Side-chain substitutions in a minibinder against an Oerskovia DUF3168 protein

The target was a DUF3168 domain-containing protein from Oerskovia.

Target sequence: MTAADLHAATLALLRTIGTVTIHDGKVPPSPAGDAAGRTYPYAVLWPSAGFYPGTDADTLCEEPGDELTWPVQVTVAAGDPTWCLQAADLVRKKLNKARLTPRSGLLRQDEVSIPATLDPAVSPARWFIPLLFRTQSA

Starting binder sequence: GSKSEKYRVTVNLDLTNASPEERREILAMARRRAREAVERAPESELRKALKKAKNELLKEIAISRMHSGGVGIQIRLRRLKN

The predicted pose of the binder on its target:
Amino acid sequence: MTAADLHAATLALLRTIGTVTIHDGKVPPSPAGDAAGRTYPYAVLWPSAGFYPGTDADTLCEEPGDELTWPVQVTVAAGDPTWCLQAADLVRKKLNKARLTPRSGLLRQDEVSIPATLDPAVSPARWFIPLLFRTQSA
Amino acid sequence: GSKSEKYRVTVNLDLTNASPEERREILAMARRRAREAVERAPESELRKALKKAKNELLKEIAISRMHSGGVGIQIRLRRLKN
């Protein structure tokens, strides 16, 4: 399975959430929001080429040797911190332990905690949470 | 250190929308952090130290680049034959 196949499967799965607008590889230039100027929840799926294994037999690497290691980032955003946390939970529930293709392992969130961050440099200002997942694929 | 003579650390990055200069700078930082982790940790805890360094790098890079694209990091530890 290719990185393109994994990306397409992830995008399709995210788009079943229904309550979070999913963007493919770009931040929306004018995201929709409410009358108070709070951006409605959205998520960006960032493309990943992944890592093919090296030939080093002596590696102490955590990843299996001959499979594609596919990291993927989904960044959720919203103009309200509660909305952003809720969107992140919906993405995690949809993706964690998902089998993207018959030949892939389960998609699992990385063991890193990244807090919600308010970014005042974008207009309107909004909260972001980068969510990082990975899987292996034959 | 003597661990740097026994082990090779390889860092690979998957960065969306990084210029060659940005990629080079992030890779240099990531390599330095990984080497420092190997030098500071007991030999029995090298994998744990590198996993911790990877997670710290993922957090820092993902936050600094939250508008620009995604980040993936692979750190490999290889014992050199002697």

All structures here were modeled, so read every effect on binding as a prediction rather than a measurement.

The first mutant changed binder Lys54 to His, and predicted binding stayed put. Lys54, in helix 3, had sat near the like charge of target Arg134, which the histidine only grazed. Removing that apparent repulsion was evidently not enough to help, and the starting design remained the template.

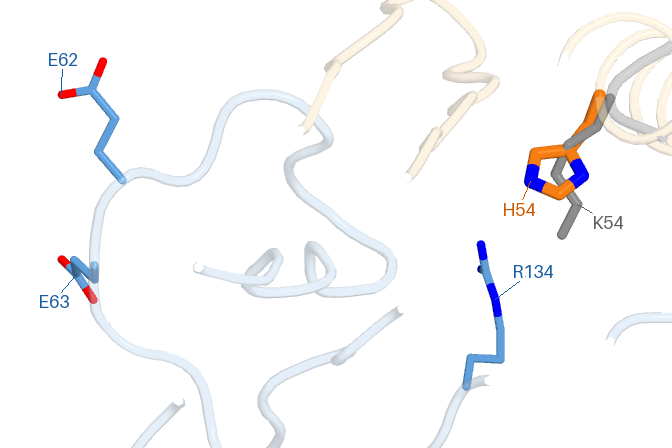
Lys54 to His near target Glu62, Glu63 and Arg134, with the old side chain gray, the new one orange and target residues blue. These views use one predicted model apiece and draw its polar contacts as dashes; the text counts only contacts that most of the models share.

When Gly69 to Thr was modeled, the complex was destabilized. This loop glycine had lightly brushed target Trp46 and Gln73. Threonine made a backbone hydrogen bond to Gln73, but binder Thr16 lost its bond to the target's Pro47 backbone. The loop may need glycine's small size or flexibility.

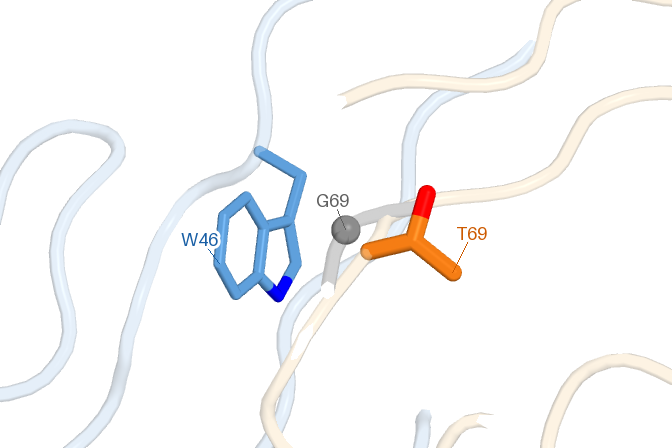
Gly69 to Thr beside target Trp46.

The Lys54 to Arg mutant was expected to bind more avidly than the template. Arginine remained near target Arg134 but added a salt bridge to target Asp110, and neighboring binder Asn55 gained a side-chain hydrogen bond with target Glu111. The long reach of the guanidinium group probably secured an acidic partner that neither lysine nor histidine had engaged. This mutant became the template.

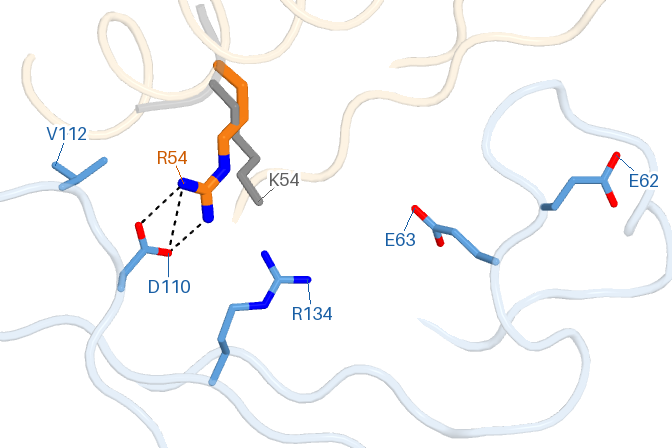
Lys54 to Arg among target Glu62, Glu63, Asp110, Val112 and Arg134.

With Arg79 to Phe, predicted binding fell sharply. The arginine, in strand 2, had no consistent target contact, and the ring scarcely reached target Leu60. Binder Asn55 lost its hold on target Glu111, but the contacts do not explain so large a drop.

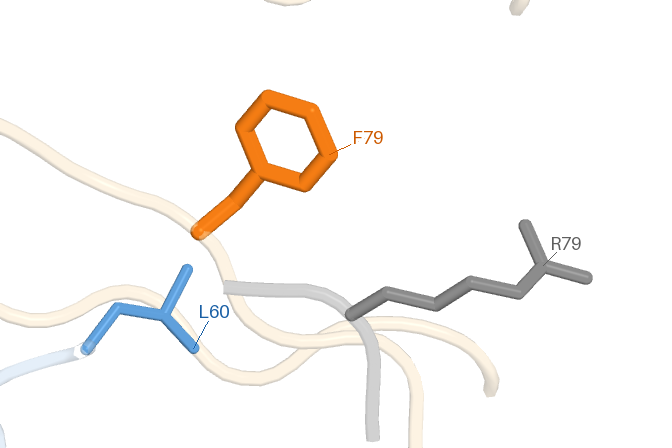
Arg79 to Phe near target Leu60, with the old binder superimposed on the new pose.

Modeling Thr16 to Glu gave a less stable complex. The loop threonine had both rested against target Pro47 and hydrogen-bonded to its backbone. Glutamate kept only the packing, probably because a carboxylate cannot replace a hydroxyl as a hydrogen bond donor.

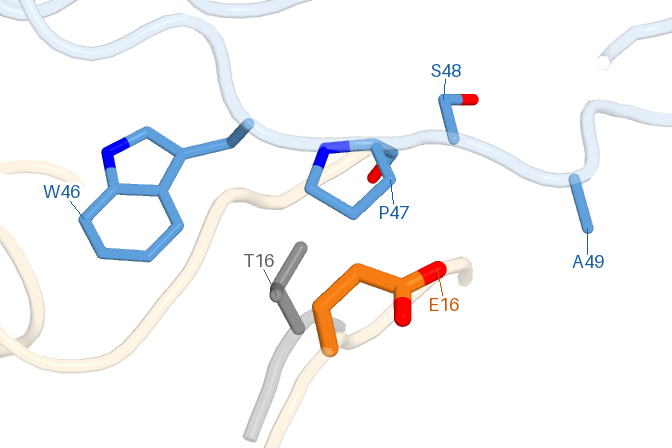
Thr16 to Glu beside target Trp46, Pro47, Ser48 and Ala49.

The Gly72 to Lys mutant was predicted to bind far less avidly. This strand 2 glycine had lain just within reach of target Phe51 and Pro71. Lysine pressed against both and against Ser48, and bonded to the Pro47 backbone. However, binder Asp14 lost its packing with target Ser48 and its bond to the Gly50 backbone, suggesting that the newcomer crowded an established polar network.

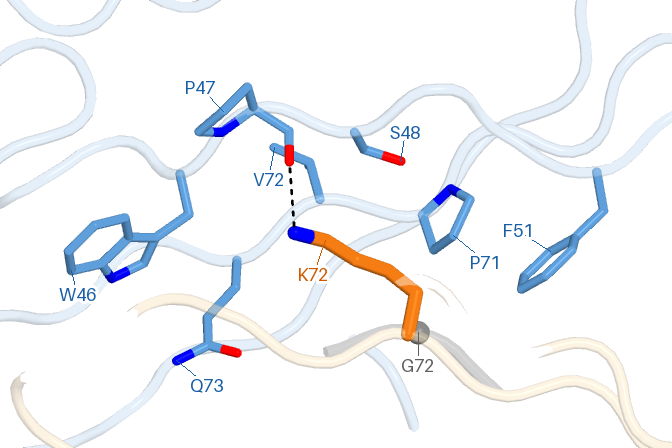
Gly72 to Lys among target Pro47, Ser48, Phe51, Pro71 and Gln73.

Gln74 to His, Leu77 to Phe and Arg78 to Ser were combined in strand 2, and computed binding went down. Histidine lay against target Phe51 as glutamine had. Position 77 lost a backbone hydrogen bond to target Leu60, while serine gave up arginine's salt bridge to target Asp56 and its contacts with Asp58 and Thr59. This mutant alone could not show which change mattered.

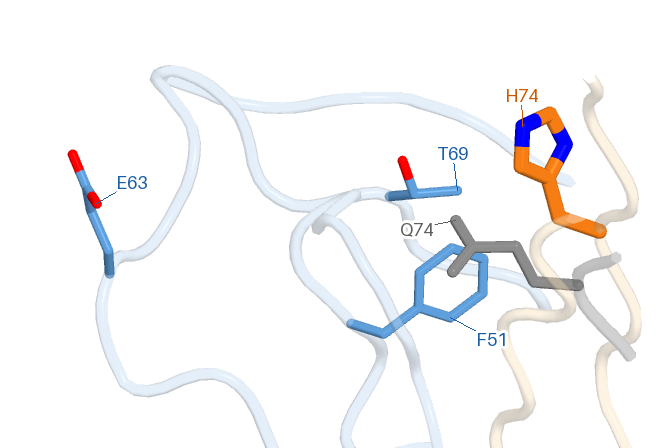
Gln74 to His near target Phe51, Glu63 and Thr69.

When Arg78 to Met was modeled, the complex was essentially unaffected. Methionine gave up the salt bridge to target Asp56 and settled against Thr59 and Cys61. The bridge therefore looked dispensable, at least with a long side chain there to pack. The template kept Arg78.

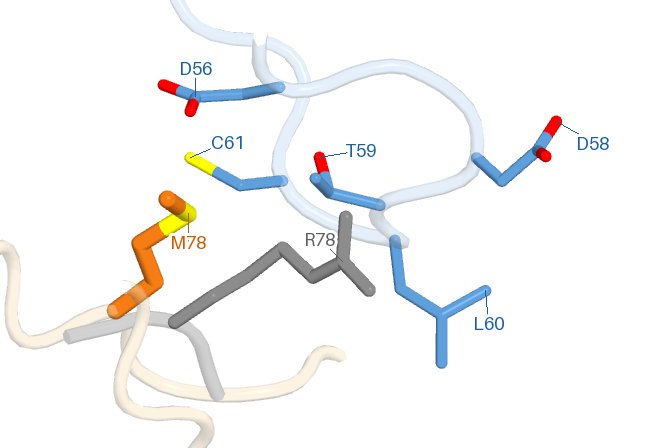
Arg78 to Met beside target Asp56, Asp58, Thr59, Leu60 and Cys61.

The Gly69 to Lys mutant was expected to bind much more weakly than the template. Like threonine, lysine formed a backbone hydrogen bond to target Gln73, while nearby binder Met66 lost touch with target Thr117. Since such different side chains both fared poorly, the likeliest cause was the loss of glycine itself.

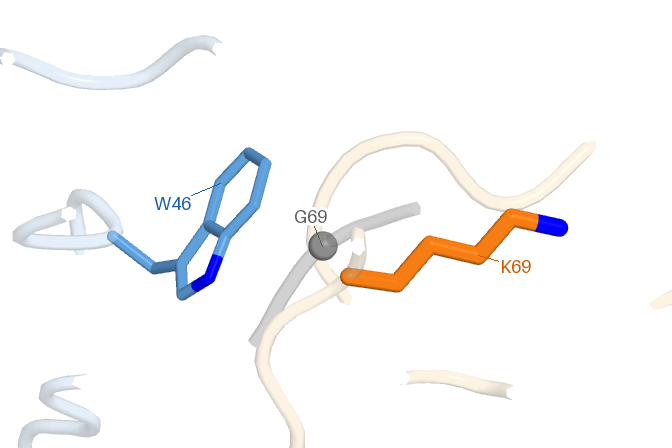
Gly69 to Lys beside target Trp46.

After Arg47 to Val in helix 3, predicted binding held steady. Arginine had touched target Leu60 and bonded to its backbone, whereas valine leaned on Glu62. Binder Lys51 and Arg54 gained salt bridges to target Glu62 and Glu63, respectively, while binder Asn55 lost its bond to target Glu111. Gains and losses apparently canceled, and the substitution was not kept.

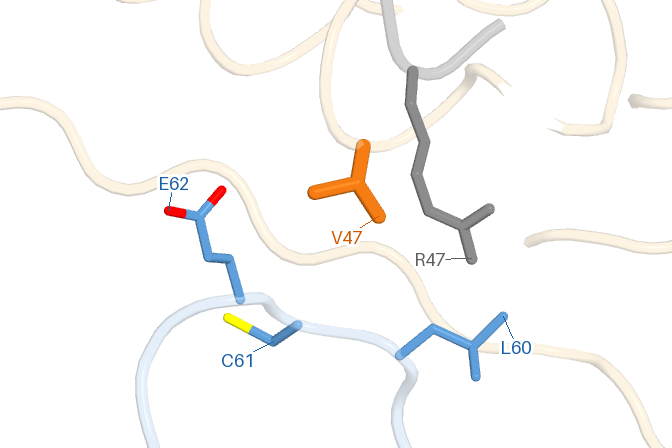
Arg47 to Val near target Leu60, Cys61 and Glu62.

With Asn17 to Trp in the model, the complex lost stability. The loop asparagine had skimmed target Trp46, but the indole found no lasting partner. Adjacent binder Thr16 lost its bond to the target's Pro47 backbone, so the extra bulk may simply have disturbed the loop.

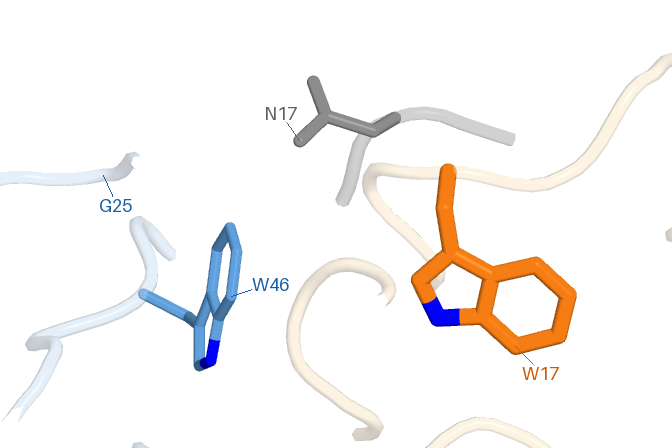
Asn17 to Trp near target Gly25 and Trp46.

The mutant combining Asn55 to Leu, His67 to Phe and Ser68 to Arg was predicted to bind more avidly. In helix 3, leucine traded a hydrogen bond with target Glu111 for packing along Asp110, Glu111 and Val112. In the loop, histidine had bonded to target Asp119 and touched Val122 and Phe128. Phenylalanine lost the bond but kept those neighbors and also reached Val27, Thr75, Ala77 and Arg126. Arg68, like serine, hardly met target Trp46. Greater nonpolar burial was a plausible cause, though no single substitution could take the credit. All three entered the template.

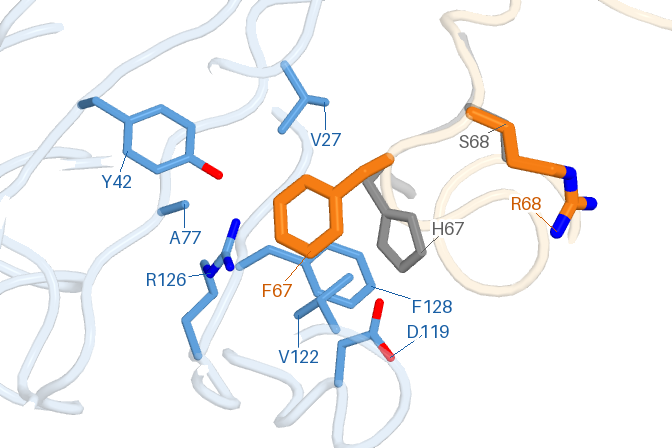
His67 to Phe and Ser68 to Arg, with target Val27, Tyr42, Ala77, Asp119, Val122, Arg126 and Phe128.

On changing Met66 to Gly, predicted binding went up. Methionine had lain against target Asp119 and Phe128, while glycine made only glancing contact with Thr75 and Phe128. Lost contacts do not explain a gain, but glycine may have let the loop carrying binder Phe67 bend with less strain. This mutant became the template.

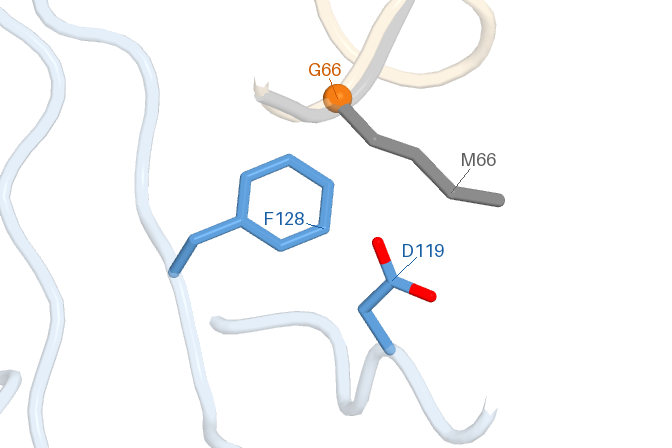
Met66 to Gly beside target Asp119 and Phe128.

When Gln74 to Arg was modeled, stability barely changed. Both side chains lay against target Phe51, presumably through their aliphatic stems, and the added charge found no steady partner. The template kept Gln74.

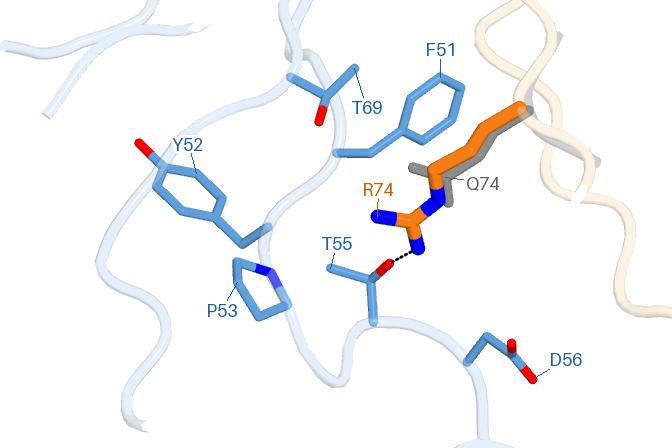
Gln74 to Arg near target Phe51, Tyr52, Pro53, Asp56 and Thr69.

The mutant carrying Asp14 to Glu, Lys59 to Gln and Phe67 to His was expected to bind about as well as the template. In strand 1, glutamate preserved the hydrogen bonds to target Ser48 and the backbone of Ala49 and Gly50. In helix 3, glutamine retained lysine's contacts with target Val112, Ser113 and Ile114. Histidine lost target Thr75 and Ala77 but bonded to Tyr42 and Asp119, suggesting that a polar ring could also suit this pocket. None of these substitutions was kept.

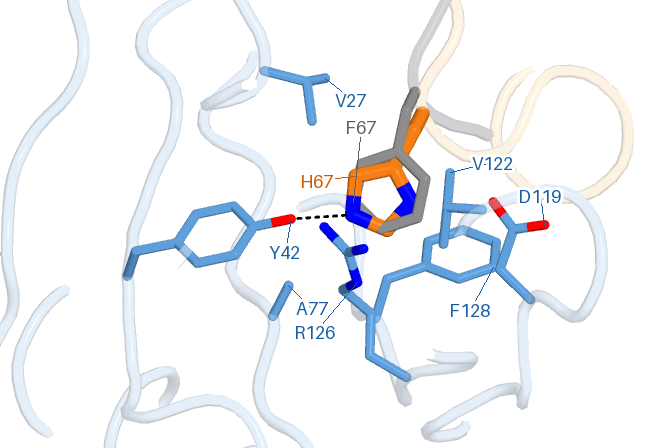
Phe67 to His among target Val27, Tyr42, Asp119, Val122, Arg126 and Phe128.

With Asp14 to Ser, Ile63 to Val and Gly69 to Leu together, computed binding declined. Serine still touched target Phe51 but lost aspartate's hydrogen bonds to Ser48, Ala49 and Gly50. Valine met target Ile114 as isoleucine had, and leucine made the backbone bond to target Gln73 seen with the other Gly69 replacements. Losing either the carboxylate or the glycine could have been responsible.

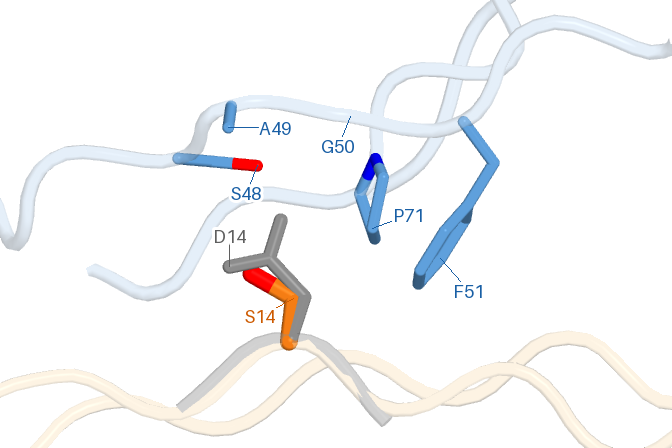
Asp14 to Ser beside target Ser48, Ala49, Gly50, Phe51 and Pro71.

Modeling Arg54 to Tyr, Leu55 to His and Phe67 to Lys together destabilized the complex. Tyrosine reduced the salt bridge with target Asp110 to a hydrogen bond, and histidine bonded to the target's Glu111 backbone but no longer touched Asp110. Lysine formed a salt bridge with target Asp119 and stayed against Phe128, yet left the rest of the pocket. The new polar contacts apparently did not repay these losses, whose separate costs were unresolved.

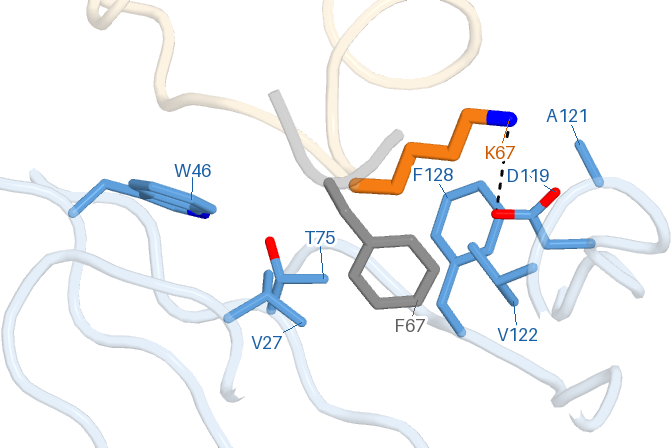
Phe67 to Lys near target Val27, Thr75, Asp119, Val122 and Phe128.

The Leu77 to Phe mutant was predicted to bind less avidly than the template. Neither side chain held a steady target contact, and binder Arg78 even gained a salt bridge to target Asp58, so the interface offered no explanation. The ring may have fitted the binder's own fold poorly, which could also have affected the earlier combination containing it.

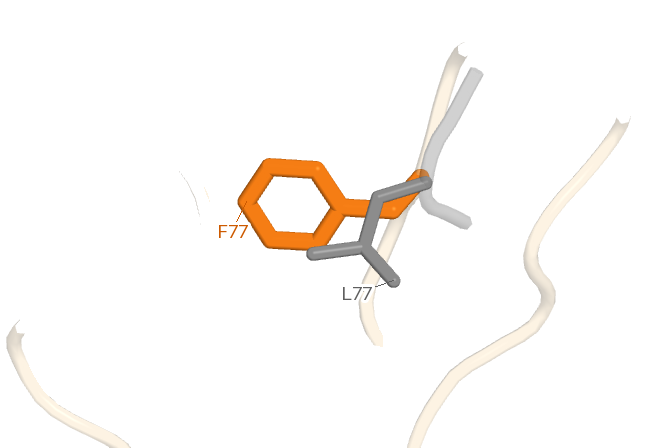
Leu77 to Phe, with no target residue close enough to be drawn.

The best design carried Lys54 to Arg, Asn55 to Leu, Met66 to Gly, His67 to Phe and Ser68 to Arg. Its interface was modeled with confidence, and it was predicted to bind far better than the starting design.

Final binder sequence: GSKSEKYRVTVNLDLTNASPEERREILAMARRRAREAVERAPESELRKALKKARLELLKEIAISRGFRGGVGIQIRLRRLKN

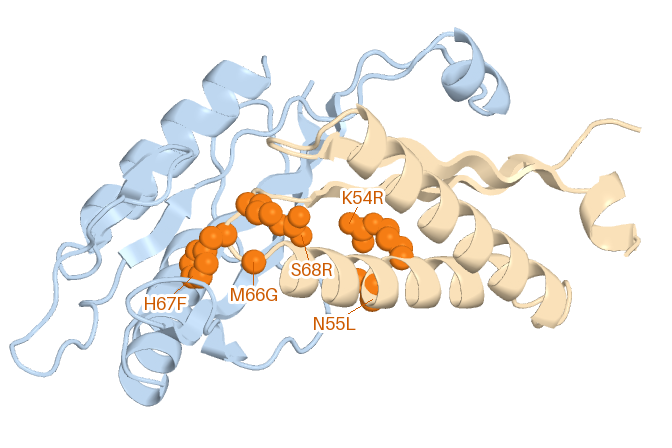
The whole final complex, with the target pale blue, the binder pale orange and side chains that differ from the start as orange spheres.

For this target, the predictions favor a ring at binder position 67, Phe or possibly His, in the pocket around target Val27, Asp119, Val122 and Phe128, with glycine just before it. Along helix 3, they favor Arg54 reaching target Asp110, and nonpolar side chains at 55, 58, 62 and 63 against target Val112, Leu132, Pro130 and Ile114, respectively, although Leu55 was introduced only in combination. Facing the target loop from Pro47 to Phe51, they favor a carboxylate at 14 and threonine's hydroxyl at 16. Binder Asn12 and Gln74 rested on target Phe51 and Val71 bonded through its backbone to target Gln73, while positions 47, 74 and 78 tolerated change.

The predictions argue against replacing binder Gly69 or Gly72, and against large aromatic side chains at 17, 77 or 79, where they found little or no target surface to cover. An added contact tended not to help when it displaced existing ones.